Editing a minibinder against the 20S proteasome A and B subunits

Target sequence: MTCIVYRDGVLAADARVLDLWTPCGNVQKIGKRKGPGGTLLFGAAGESAYVQIFNDWVRSPAFDEWLASGGRDAYCDMGRPEKPDKETNGYIILPDGLCLRFESGAPAYTMRAPFYAFGSGTWSALGALHMGATAPQAVEAAAKCDIGTGKLAAVLYADDREDWIAPAA

Starting binder: SAVEARLRRVDELIEEIRANDDPRAQADFKRYRALKRRKYEEMREAGASEAQLDYFLQGVIAVYERMLELAEERAARRAQ

Every structure and binding outcome here comes from computation, and none has been measured.

1. What's the verdict on L35M? Neutral: predicted binding is about unchanged from the template, the best design so far and at this point the starting binder. L35, on the binder's second helix, has no lasting contact with the target. Methionine only grazes the target's K86 and S104, apparently too lightly to matter, and is not kept.

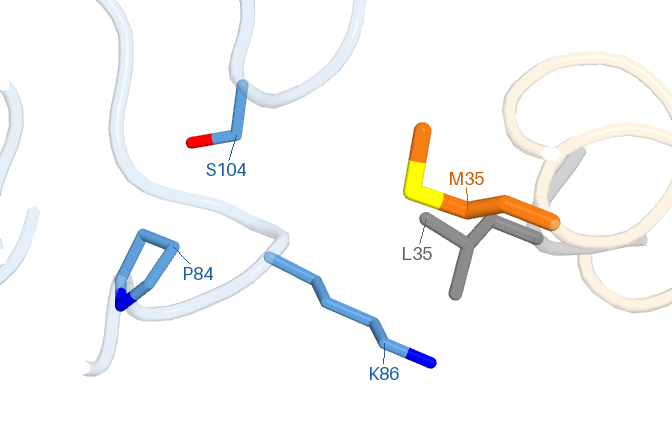
L35M near the target's P84, K86 and S104, with the old side chain gray, the new one orange and target residues blue. Dashes in these pictures mark polar contacts in a single prediction; the text counts only contacts that most of the models share.

2. Suppose L35H is introduced instead. What happens to binding? It is predicted to stay put. Unlike leucine, histidine rests against the target's E87 and hydrogen-bonds to it. A polar side chain can therefore reach this acidic loop residue, but the new bond brings no clear gain, and the template keeps L35.

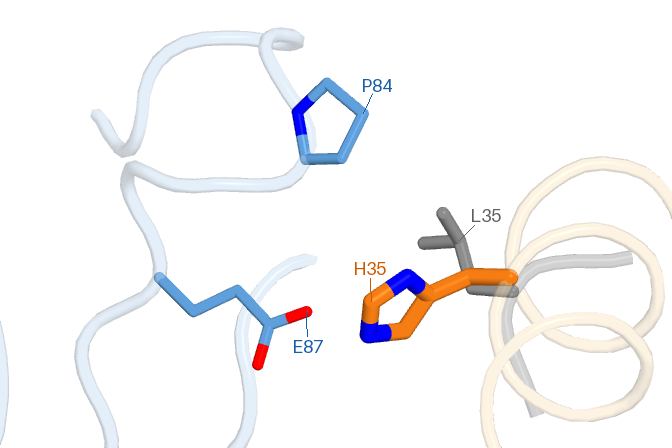
L35H with the target's P84 and E87.

3. If D28W were made, would binding suffer? Yes, predicted binding would weaken. In the template, D28 on the second helix lies against the target's Y75 and hydrogen-bonds to it. With tryptophan, the binder can no longer be placed reliably on the target. Losing a small hydrogen-bond acceptor and having to fit a bulky ring are both plausible causes. D28 stays.

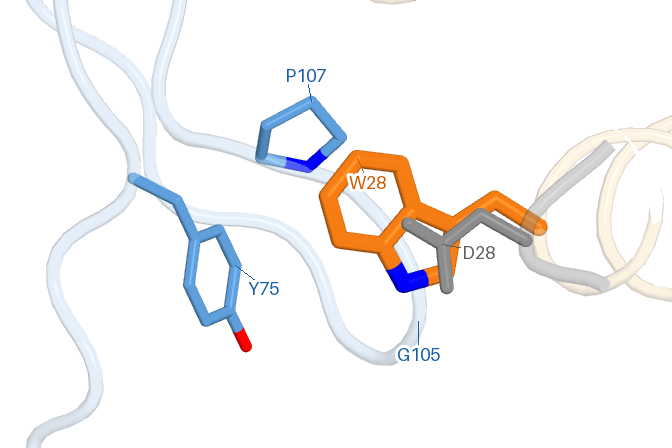
D28W with the target's Y75, G105 and P107.

4. Does Q52E/F56D give better affinity than the template has? No, predicted affinity is poorer. Both positions are on the binder's third helix, where Q52 leans on the target's W123 and F56 just brushes it. The variant has no trustworthy bound arrangement. Placing two negative charges beside a greasy indole ring may be costly, but this trial cannot divide the blame. Neither edit is kept.

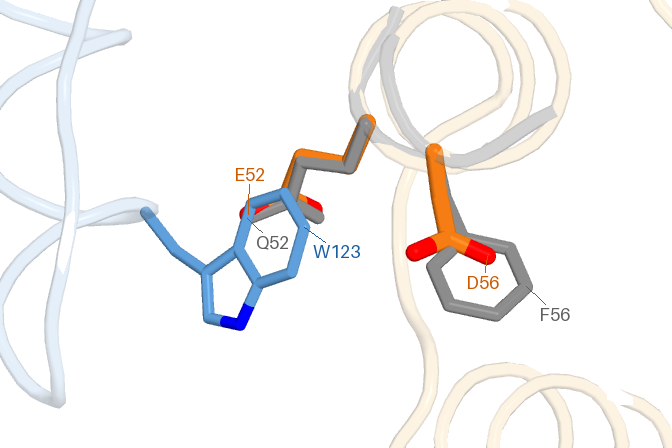
Q52E/F56D beside the target's W123, with the variant laid onto the template's pose.

5. Is E73T expected to improve, impair or maintain binding? It likely maintains it, by the prediction. Neither glutamate nor threonine at this third-helix position stays in touch with the target, so removing the charge has little to act on. The template is unchanged.

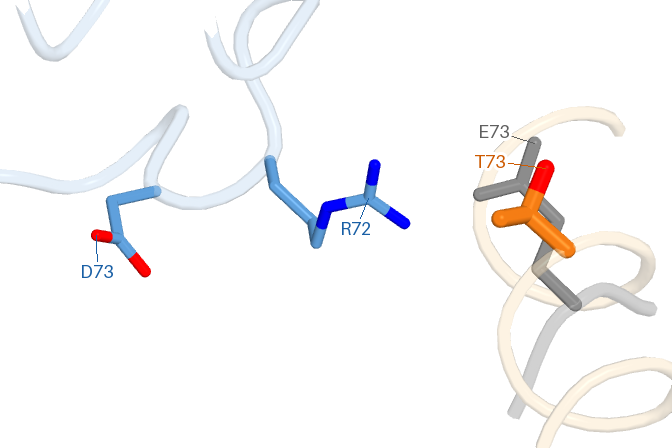
E73T with the target's R72 and D73.

6. What's the verdict on R66E? Unfavourable, with weaker predicted binding. R66, on the third helix, hydrogen-bonds to the backbone of the target's G71 and A108 and lies along P107 and Y109. Glutamate is shorter and cannot donate hydrogen bonds to backbone carbonyls, which probably explains why the modelled placement becomes uncertain. R66 is retained.

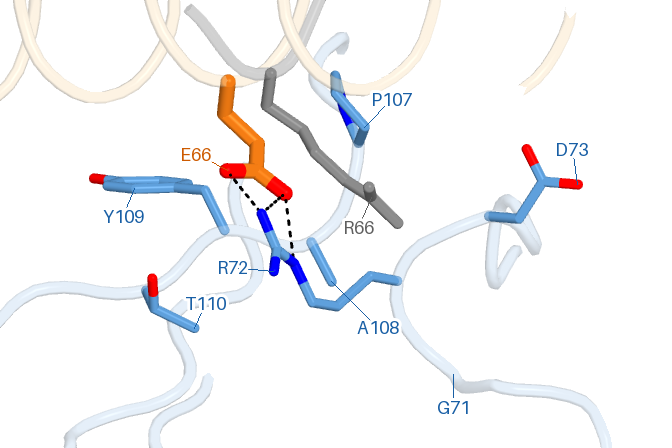
R66E with the target's G71, R72, D73 and P107 through T110.

7. Suppose G59I is introduced. What happens to binding? Predicted binding increases greatly. Glycine, in the third helix, hardly reaches the target's Y109, whereas isoleucine nestles against R101, Y109 and M111 on the target's strands. Nearby, the binder's Q52 gains a hydrogen bond to the target's W123 backbone, Y55 meets the target's T122, and F56 settles onto W123. The hydrophobic side chain seems to fill a gap and seat the helix more closely. This design becomes the template.

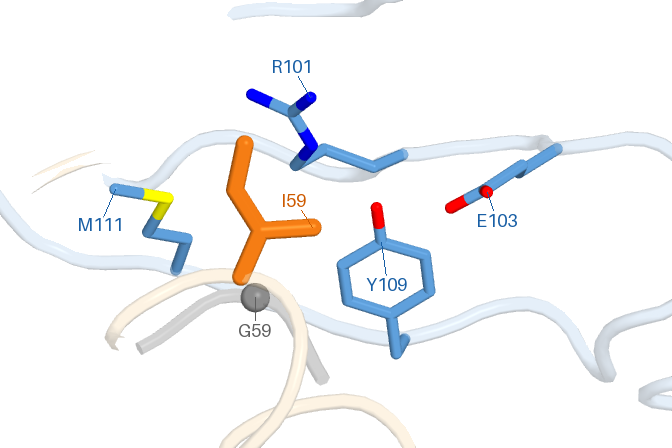
G59I with the target's R101, E103, Y109 and M111.

8. If F56N were made now, would binding suffer? Yes, predicted binding would fall sharply. F56 sits against the target's W123, and asparagine loses that contact. The binder's R31 and Y32 pick up the target's G105, but D28 loses its hydrogen bond to the target's Y75, Q52 loses its bond to the W123 backbone, and Y55 leaves the target's M111. Such scattered changes suggest that, in this template, the whole binder shifts. F56 stays.

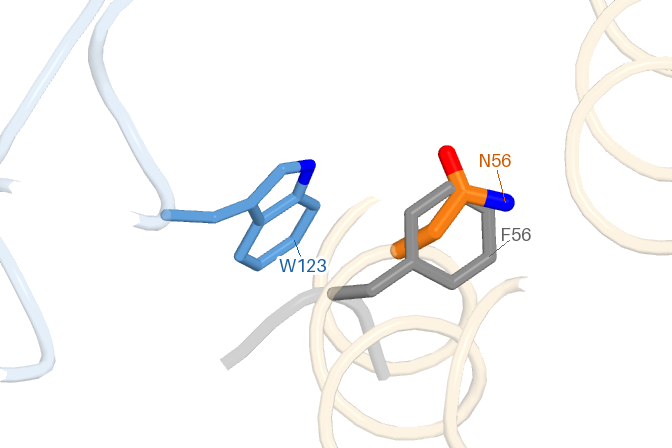
F56N beside the target's W123.

9. Does L70M give better affinity than the template has? No, the computed affinity is poorer. L70, toward the end of the third helix, fits against the target's A74, Y75 and P107. Methionine keeps Y75 and P107 but misses A74. Both side chains are hydrophobic, so leucine's branched shape may simply fit these loops better. The edit is dropped.

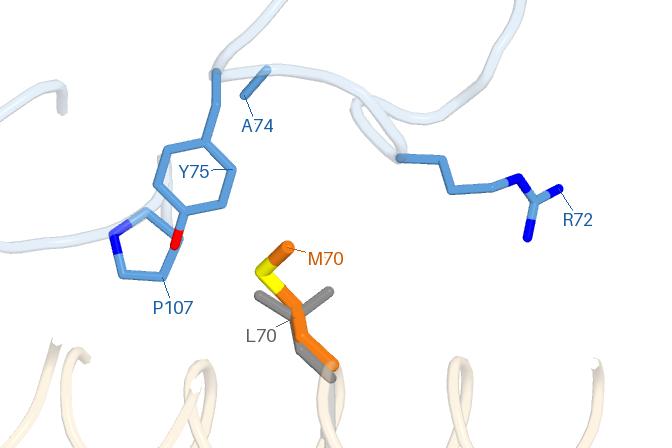
L70M with the target's R72, A74, Y75 and P107.

10. Is R24Q/V63A expected to improve, impair or maintain binding? The prediction is that it improves it. On the second helix, Q24 touches the target's Y75 just as arginine does. On the third, A63 keeps valine's contact with the target's Y109 but gives up A106, while the binder's D28 gains contact with the target's P107. A smaller side chain might let the helices settle closer, but neither edit is tested alone, so the credit belongs to the pair. Both enter the template.

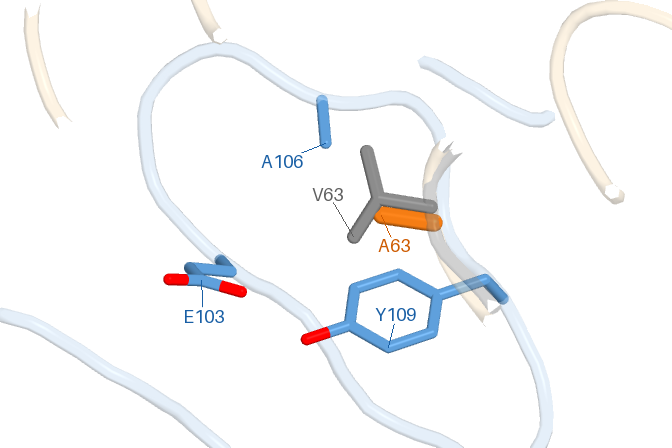
V63A with the target's E103, A106 and Y109.

11. What's the verdict on A51F? Unfavourable: modelled binding weakens. A51, near the start of the third helix, only skims the target's L126 and H130. Phenylalanine makes fuller contact with H130, so the contacts alone do not explain the loss. The template keeps alanine.

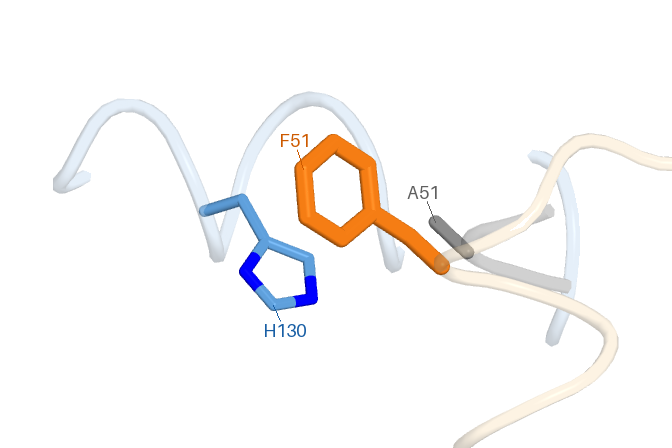
A51F beside the target's H130.

12. Suppose S49P is introduced. What happens to binding? It is predicted to decrease. Position 49 is in the binder's loop leading into the third helix, and neither residue holds a contact with the target. However, the binder's Q52 loses its hydrogen bond to the target's W123 backbone. Proline's rigid ring may alter how the helix begins, an effect that could reach beyond that bond. S49 stays.

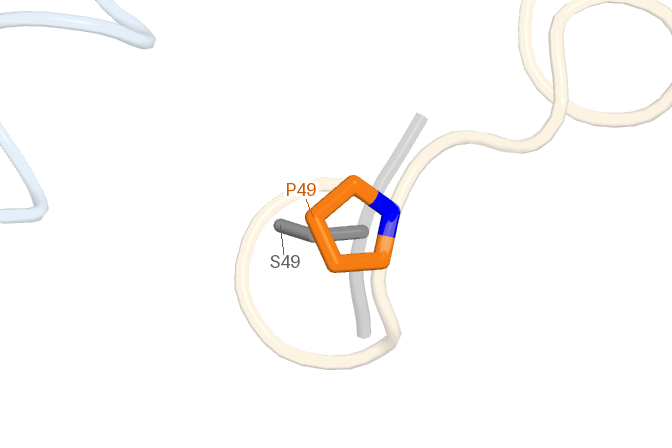
S49P, with no target residue close enough to be drawn.

13. If F56N were made in the present template, would binding suffer? No, it is predicted to hold about steady. This time asparagine stays against the target's W123, as phenylalanine does, and the binder's A51 gains contact with the target's H130. The only sequence difference from trial 8 is R24Q/V63A, so the need for an aromatic ring here appears to depend on the rest of the binder. With no gain, the edit is not adopted.

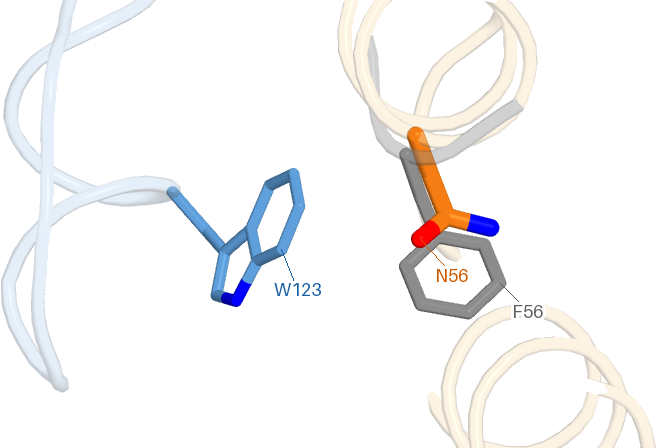
F56N with the target's W123.

14. Does Q52E alone give better affinity than the template has? No, predicted affinity is about equal. Glutamate still touches the target's W123, but loses glutamine's hydrogen bond to that residue's backbone and its contact with L126. The binder's D28 also leaves the target's P107. These contacts seem dispensable here. That casts some suspicion on F56D in trial 4, although the template there is different. Q52 remains.

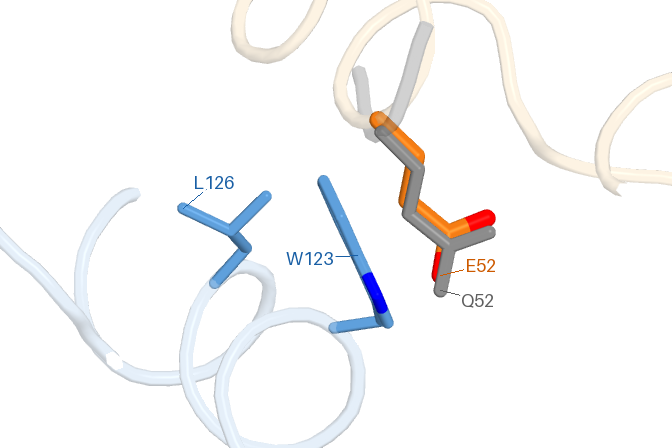
Q52E with the target's W123 and L126.

15. Is L35K expected to improve, impair or maintain binding? It improves it, according to the prediction. In this template, L35 merely grazes the target's S104. Lysine lies along the target's E87, forms salt bridges with E87 and E103, and hydrogen-bonds to the S104 backbone, though the binder's D28 slips off the target's P107. A long, positively charged side chain probably suits this acidic patch better than methionine or the largely neutral histidine, both tried in the starting design. L35K is carried forward.

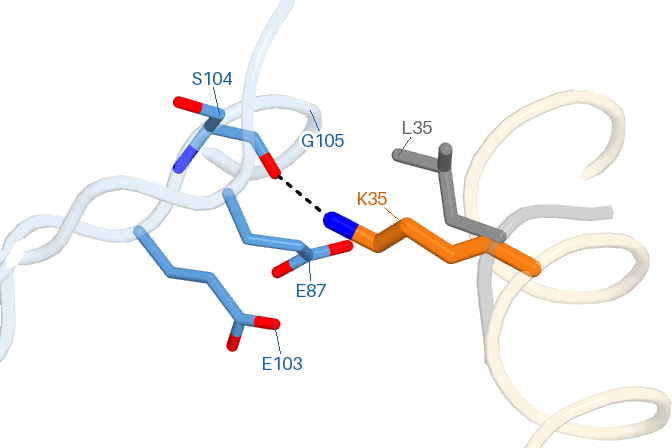
L35K with the target's E87, E103, S104 and G105.

The best design overall carries R24Q/L35K/G59I/V63A. It has a confidently modelled interface and is predicted to bind far better than the starting binder.

Final binder: SAVEARLRRVDELIEEIRANDDPQAQADFKRYRAKKRRKYEEMREAGASEAQLDYFLQIVIAAYERMLELAEERAARRAQ

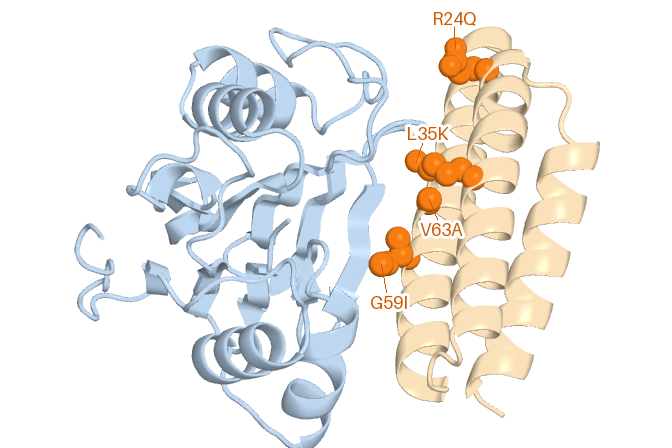
The whole final complex, with the target pale blue, the binder pale orange and side chains that differ from the start as orange spheres.

What does this target want from a binder? The predictions favor hydrophobic contact along the third helix, above all a side chain such as isoleucine at 59 against the target's R101, Y109 and M111. Beside it, the binder's Y55 spans the target's M111, T122, W123 and L126, although it is never varied. Farther along, the predictions favor arginine at 66 to bond with the target's backbone and leucine at 70 against the target's A74, Y75 and P107. Phenylalanine is the safer choice at 56, facing the target's W123.

On the second helix, they favor aspartate at 28 for the target's Y75 and lysine at 35 for its E87 and E103, with the binder's unvaried Y32 and K36 also engaging E103. Glutamine at 24 and alanine at 63 are supported only as a pair.

The predictions argue against bulky aromatics at 28 or 51, glutamate at 66, methionine at 70, proline at 49, and acids at both 52 and 56. They also show that an added contact need not help, and that an edit tolerated in one template can be costly in another.